The target is an SMI1/KNR4 family protein with this sequence: MKSKQVLSVEQMKHLQEIGLELRNTSMLLWYKQMLGKIPISDWELSVWRESLFSEDHVYPAYTLQDILDKLPKRIETEDYEFELYIYYHENGVSVFYDDGDITQLAFFSKPTLLESAYEMLCWCIENGYVKVGKEE

The starting binder is a nanobody, numbered sequentially along its chain: QVQLQESGGGLVQPGGSLRLSCAASGSISDIYQAGWYRQAPGKQREPVAISYLGFLIRYAEPVKGRFTISRDNAQNKVYLQMNSLKPEDTAVYYCWLRAGDNGTDSWGQGTQVTVSS

The predicted pose of the binder on its target:
Amino acid sequence: MKSKQVLSVEQMKHLQEIGLELRNTSMLLWYKQMLGKIPISDWELSVWRESLFSEDHVYPAYTLQDILDKLPKRIETEDYEFELYIYYHENGVSVFYDDGDITQLAFFSKPTLLESAYEMLCWCIENGYVKVGKEE
Amino acid sequence: QVQLQESGGGLVQPGGSLRLSCAASGSISDIYQAGWYRQAPGKQREPVAISYLGFLIRYAEPVKGRFTISRDNAQNKVYLQMNSLKPEDTAVYYCWLRAGDNGTDSWGQGTQVTVSS
């Protein structure tokens, strides 16, 4: 099941697996009913409330704005300066870095901005353009 | 895996025109990026025209206004119309597709374009 508001549990797990430290999210996904560690209900969306949730039932959930706050607005290399572009079209929303001309660094196009931004965030982490791990 | 074959190259006089065609061995309807690159002797391969999703098209500065990229998803073809050709356009022209987002690039074998009096 996909939310229009936040990334899925699977997407958040993937971000954690590739090194993103999942703190200070504005929202959470949690399961009302568990059988051991296996959810037996759908997830519910909640505002972050640290004292009300155990780690086994609760996953941090990025909103679109949380993703956009992590994405660099500019990426500079020795030869090029790339800017982040968002382009809406009939088949979805593209998120890409290019130099405003013919040189492209990265490009994703998915049905929604949330999905495209997610893919770009993963790519940026994997390629070292978003710093992960300890607090620097 | 998509295989690509270019055609339409040849010898032409300055000011002339050529239309390059690229035939893909499979469906290109799910491919978001298609384009043409070229390589002149002793130089690195460079982009000429790139179509992003058919809505956003970027051209290299030397070819703006003279070249037009198009694609026909039903026939699995990509085209490059080259007008007002100049000697500096002489190169091997390669069709290029990128499957998926930041996916694997597919390249044709290349077709020679020679602009000479």
């Amino acid at each position: 099941m996909k939310s229009k508001q936040v990334l899925s549990v699977e997407q958040m797990k993937h971000l954690q697996e590739i090194g993103l430290e999942l703190r200070n999210t504005s929202m959470l996904l949690w399961y009302k009913q568990m059988l051991g560690k296996i959810p037996i209900s759908d997830w519910e969306l909640s505002v972050w409330r640290e004292s009300l949730f155990s780690e086994d039932h609760v996953y941090p959930a990025y909103t679109l704005q949380d993703i956009l706050d992590k994405l660099p607005k500019r990426i500079e290399t020795e030869d090029y300066e790339f800017e982040l572009y968002i382009y809406y079209h009939e088949n979805g929303v593209s998120v890409f870095y290019d130099d405003g001309d013919i040189t492209q660094l990265a490009f994703f196009s998915k049905p929604t901005l949330l999905e495209s931004a997610y893919e770009m965030l993963c790519w940026c982490i994997e390629n070292g353009y978003v710093k992960v791990g300890k607090e620097e | 895996q998509v295989q690509l074959q270019e055609s339409g190259g040849g010898l032409v006089q300055p000011g002339g025109s050529l239309r390059l065609s690229c035939a893909a061995s499979g469906s290109i309807s799910d491919i978001y990026q298609a384009g043409w690159y070229r390589q002149a002797p002793g130089k690195q391969r460079e982009p000429v025209a790139i179509s992003y999703l058919g809505f956003l098209i970027r051209y290299a500065e030397p070819v703006k206004g003279r070249f037009t990229i198009s694609r026909d998803n039903a026939q699995n073809k990509v085209y490059l119309q080259m007008n007002s050709l100049k000697p500096e356009d002489t190169a091997v022209y390669y069709c290029w597709l990128r499957a998926g987002d930041n996916g694997t690039d597919s390249w044709g074998q290349g077709t020679q374009v020679t602009v000479s009096s």

All structures and binding effects here are computed rather than measured, so they may be mistaken.

What would you expect L56F and R58I to do to binding? They are predicted to weaken it. In the starting binder, Leu56 rests against the target's Phe96, while Arg58 forms a salt bridge with target Asp98 and hydrogen bonds to the backbone of Gly100 and Gly100's neighbour Asp101. Isoleucine can supply neither the charge nor those bonds, a plausible cause, although the variant has no reliable pose to inspect. The starting design remains the parent sequence, on which new changes are made.

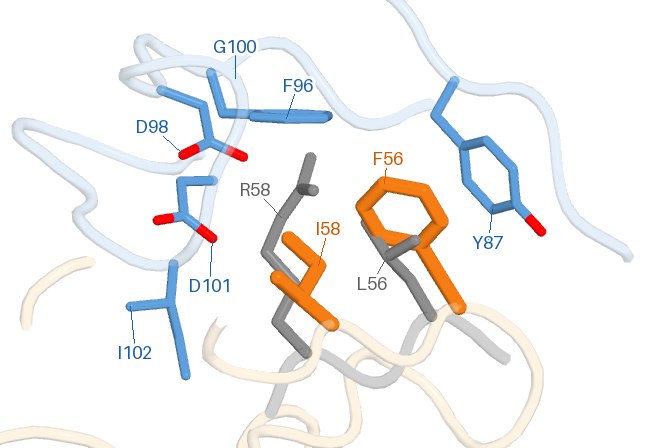
R58I and L56F near target Phe96, Asp98 and Asp101, with old side chains in gray, new ones in orange and target residues in blue. Only one of the repeated predictions is pictured each time, with dashes for its possible hydrogen bonds; the text counts only contacts that most of the models share.

Do Q33N and G103N leave affinity as it was? No, predicted affinity rises sharply. Binder Asn33 keeps glutamine's hydrogen bond to target Gln104 and its contact with Phe107. Binder Gly103 had no steady partner, but Asn103 lies along target Ala106, Phe107 and Phe108 and hydrogen bonds to the Phe107 backbone. An amide suits an exposed strand backbone, so this may explain the gain, though neither change is tested alone.

The pose also shifts. Binder Ile31 reaches target His89 and Ser109, binder Tyr52 moves its hydrogen bond from target Gln104 to the Ile102 backbone, and binder Lys64 loses its salt bridge to target Asp101. Both changes enter the parent sequence.

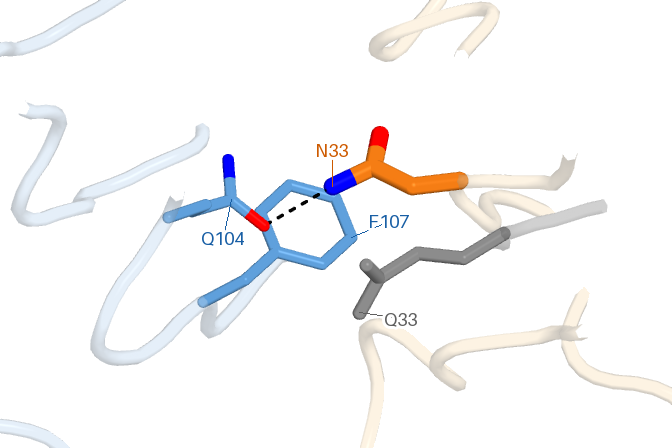
Q33N beside target Gln104 and Phe107.

True or false: N33D and Y52F make little difference to binding. False; modelled binding deteriorates badly. In the parent sequence, Asn33 hydrogen bonds to target Gln104, and Tyr52 to the backbone of target Ile102. The variant cannot be placed with confidence. Both changes roughly preserve shape, which suggests that the added charge or the missing hydrogen bond donors matter.

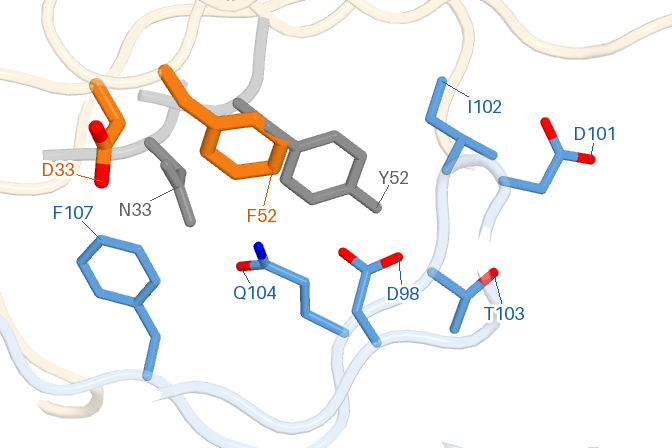
Y52F and N33D near target Ile102, Gln104 and Phe107.

Are L53I and N103F likely to make the binder stickier? No, it is predicted to be far less sticky. Binder Leu53 had leaned on target Tyr87 and Phe107, and no dependable pose emerges after the changes. A phenylalanine side chain cannot reproduce the bond from binder Asn103 to the target backbone, and its bulk may fit poorly there.

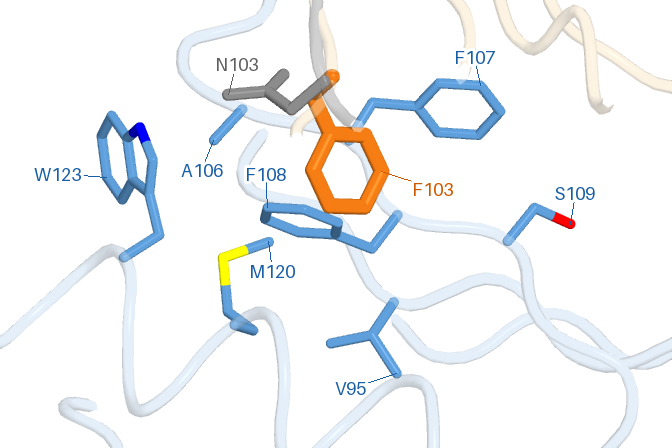
N103F, overlaid on the parent's pose, beside target Ala106, Phe107 and Phe108.

How should I31V and Y59S affect binding strength? The prediction is weaker binding. Binder Ile31 touches target His89, Asn91 and Ser109, whereas valine, one carbon shorter, holds no steady contact. Binder position 59 only grazes the target as either tyrosine or serine, so lost reach at position 31 seems the likelier explanation.

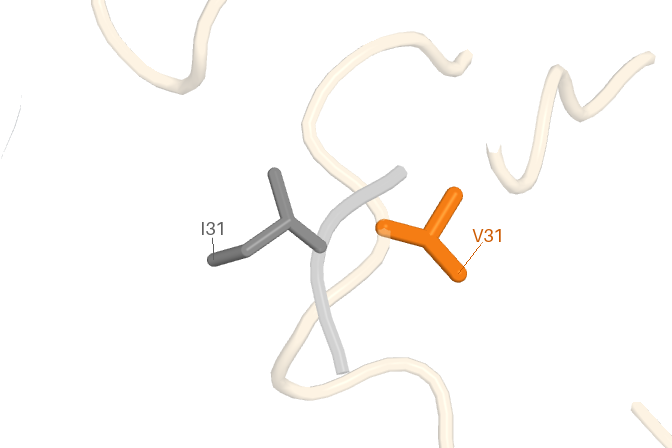
I31V, with the parent binder overlaid on the variant's pose and no target residue near enough to draw.

Does affinity stay intact with Y32L and G100A? No, computed affinity drops steeply. Binder Tyr32 only brushes target Phe107, but binder Gly100 makes a backbone-to-backbone hydrogen bond with target Ser109. Glycine allows backbone shapes that alanine disfavors, and this loop may need one. Without a trustworthy pose for the variant, that remains a guess.

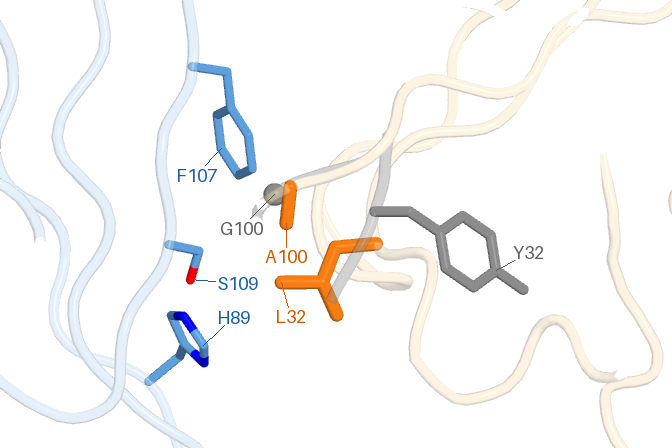
G100A and Y32L near target His89, Phe107 and Ser109.

True or false: Y52L and N103W leave binding about the same. False; binding is predicted to be much worse. The changes remove the binder's Tyr52 hydroxyl and Asn103 amide, from residues that hydrogen bond to the target backbone at Ile102 and Phe107. No convincing pose results. Leucine has no polar group to offer, and tryptophan may be too large to stand in for asparagine.

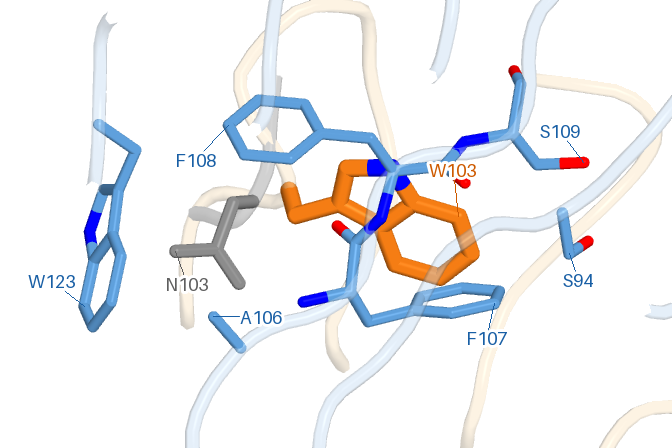
N103W, overlaid on the parent's pose, near target Phe107, Phe108 and Trp123.

Will L53P and N102D give a stickier binder? Yes, the prediction is a stickier one. Binder Pro53 keeps leucine's contact with target Phe107 and trades Tyr87 for His89. Next door, binder Tyr52 gives up its bond to the target's Ile102 backbone, bonds to Asp98 instead and settles against Phe96 and Phe107. Proline restricts the backbone and may help seat the tyrosine among those rings.

Binder position 102 only skims target Phe108 before and after, though its new charge could contribute. Both changes join the parent sequence.

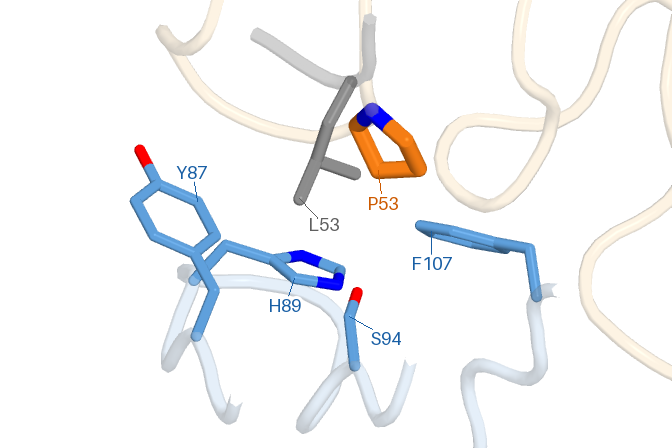
L53P among target Tyr87, His89, Ser94 and Phe107.

What do you expect from R58Q and N103F? A large loss in predicted binding. Glutamine lacks the charge behind binder Arg58's salt bridge to target Asp98, and phenylalanine again removes the amide facing the target's Phe107 backbone. Either could be costly, and the variant's placement is too uncertain to say more.

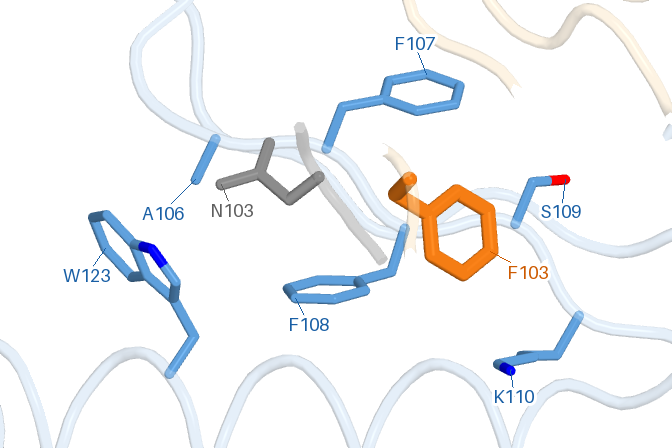
N103F, overlaid on the parent's pose, along target residues Ala106 to Lys110.

Is affinity preserved by Y52I and D102G? No, modelled affinity falls. Binder Ile52 still meets target Phe96 but loses tyrosine's contacts with Gln104 and Phe107 and its hydrogen bond to Asp98. Binder position 102 stays at the fringe of target Phe108. A merely hydrophobic side chain at position 52 seems a poor substitute for a broad ring with a polar tip.

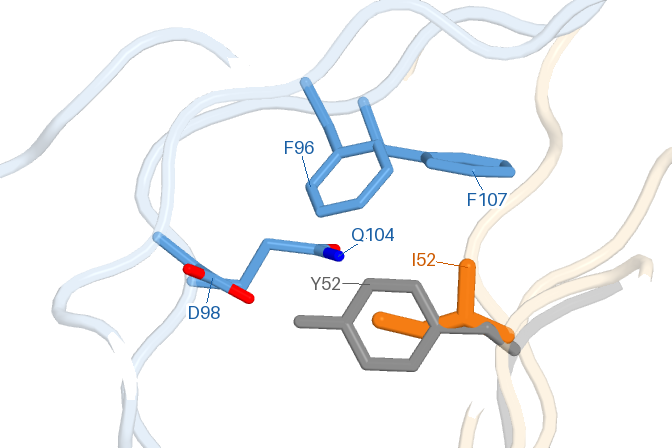
Y52I with target Phe96, Asp98, Gln104 and Phe107.

True or false: Y59L and R98N hardly alter binding. False; computed binding declines. Binder Arg98 hydrogen bonds to both the side chain and backbone of target Gln104, while Asn98 scarcely reaches that residue, probably because it is too short. Binder position 59 remains marginal, and binder Arg58 loses its bond to the backbone of target Asp101.

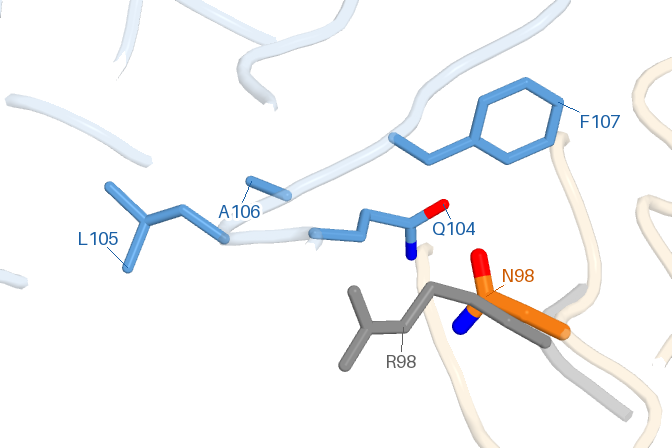
R98N beside target residues Gln104 to Phe107.

Are P53L and D101L likely to tighten the binder's grip? No, a looser grip is predicted. Binder Leu53 touches target Tyr87, Ser94 and Phe107 but lacks proline's contact with His89. Binder Tyr52 returns to the target's Ile102 backbone, leaving Asp98, Phe96 and Phe107, which supports a link between positions 52 and 53. Binder Leu101 gains packing and a backbone hydrogen bond with target Lys110, which aspartate only grazed, but it also removes a negative charge near that lysine.

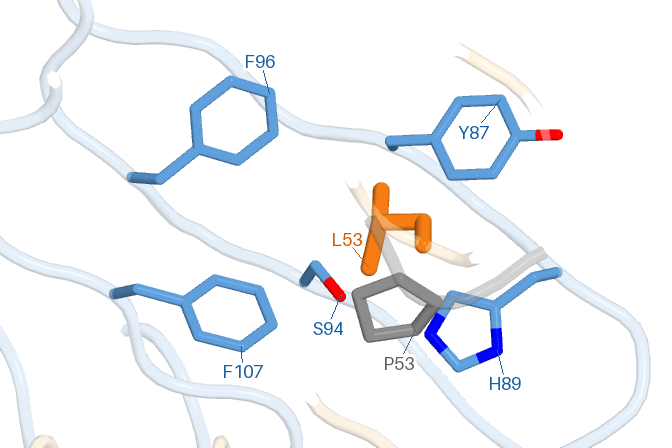
P53L near target Tyr87, His89, Ser94 and Phe107.

What might Y52S and R58H do to binding strength? They are expected to reduce it greatly. Binder Ser52 retains only a faint contact with target Gln104 in place of tyrosine's aromatic packing. Binder His58 still bonds to the backbone of target Asp101 and touches Ile102, but the salt bridge is gone. Neither position now engages target Asp98, which plausibly adds to the loss.

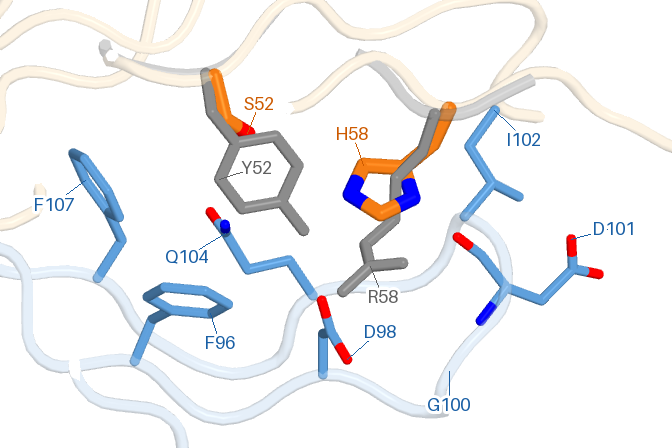
R58H and Y52S near target Phe96, Asp98, Asp101 and Gln104.

Do P53I and D102G leave affinity untouched? No, predicted affinity falls a long way. Binder Ile53 meets target His89 and Phe107 just as proline does, and binder position 102 stays peripheral, so the direct contacts do not explain the result. The cause may be indirect: binder Tyr52 and Asn103 both lose packing against target Phe107, and a backbone hydrogen bond to target Tyr87 passes from binder Phe55 to Gly54.

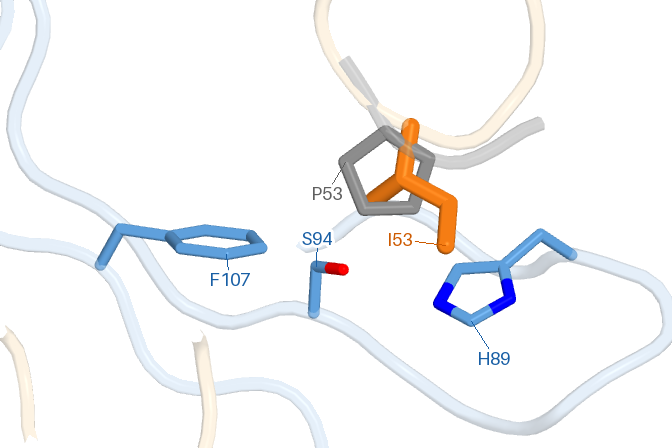
P53I beside target His89, Ser94 and Phe107.

True or false: R98L and N103Y have little effect. False; modelled binding suffers heavily. Binder Leu98 rests on target Phe107 without arginine's bonds to Gln104. Binder Tyr103 keeps target Phe108 and bonds to the Ser109 backbone, but lets go of Ala106 and Phe107. Binder Ile31 and Gly100 also lose their hold on target Ser109, so the new contacts appear to come at the expense of better ones.

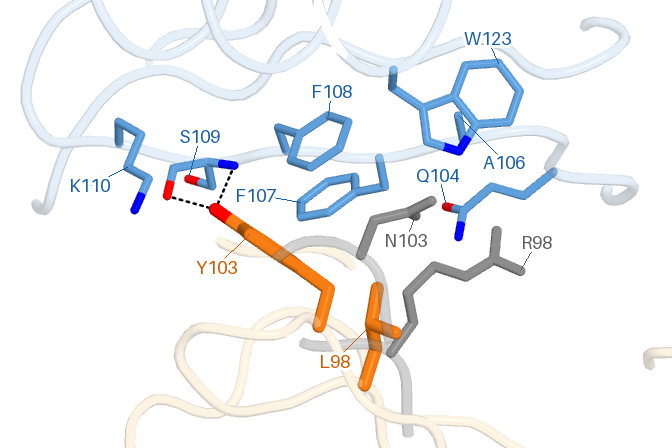
N103Y and R98L near target Gln104, Phe107, Phe108 and Ser109.

Should N33L and R98F make the binder stickier? No, it is computed to be much less sticky. Both new side chains lie against target Phe107, but neither can replace the hydrogen bonds from binder Asn33 and Arg98 to target Gln104. Stranding that amide without its partners is probably costly, and contacts with target Asp101, Ala106 and Ser109 are lost elsewhere too.

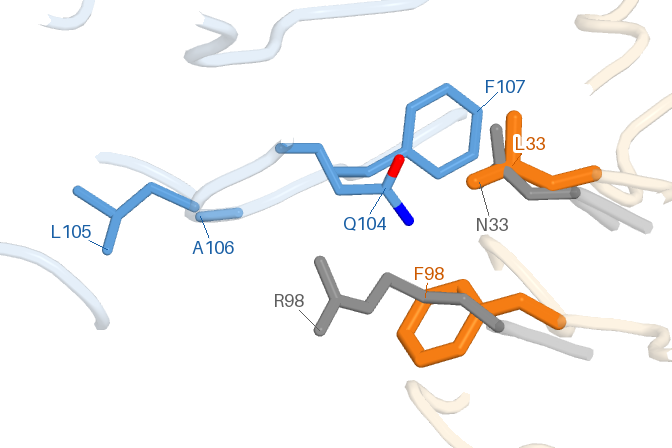
R98F and N33L beside target Gln104 and Phe107.

The best design overall carries Q33N, L53P, N102D and G103N. It is predicted to bind far better than the start, with moderate confidence in the modelled interface. Its sequence is: QVQLQESGGGLVQPGGSLRLSCAASGSISDIYNAGWYRQAPGKQREPVAISYPGFLIRYAEPVKGRFTISRDNAQNKVYLQMNSLKPEDTAVYYCWLRAGDDNTDSWGQGTQVTVSS

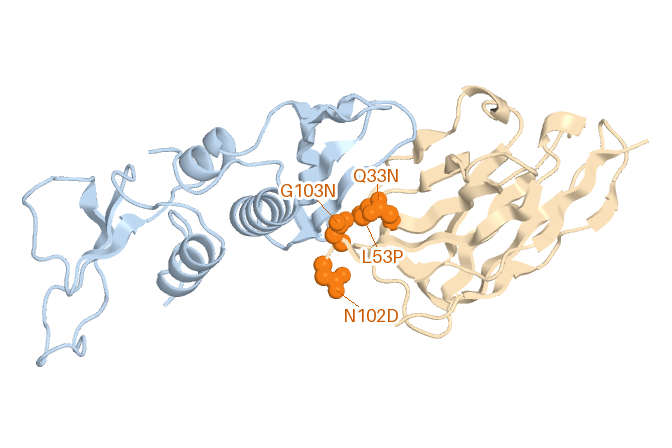
The whole final complex, with the target in pale blue, the binder in pale orange and side chains that differ from the start as orange spheres.

Against this target, the predictions favor well-placed hydrogen bonds around an aromatic patch. Along the target strand from Ala106 to Ser109, they favor a compact amide at binder position 103 and glycine at 100, both bonding to the backbone. Target Gln104 is best served by polar partners, namely asparagine at binder position 33 and a long arginine at 98. Target Asp98 pairs with binder Arg58 and Tyr52, whose ring also covers target Phe96 and Phe107. Proline at binder position 53 and isoleucine at 31 complete the packing near target His89.

The predictions disfavor large aromatics at binder position 103, hydrophobic replacements at 33 and 98, shorter side chains at 31, 58 and 98, and giving up Tyr52, Pro53 or Gly100. These preferences are inferred from paired changes, and are firmest at positions 52, 58, 98 and 103, where several different replacements point the same way.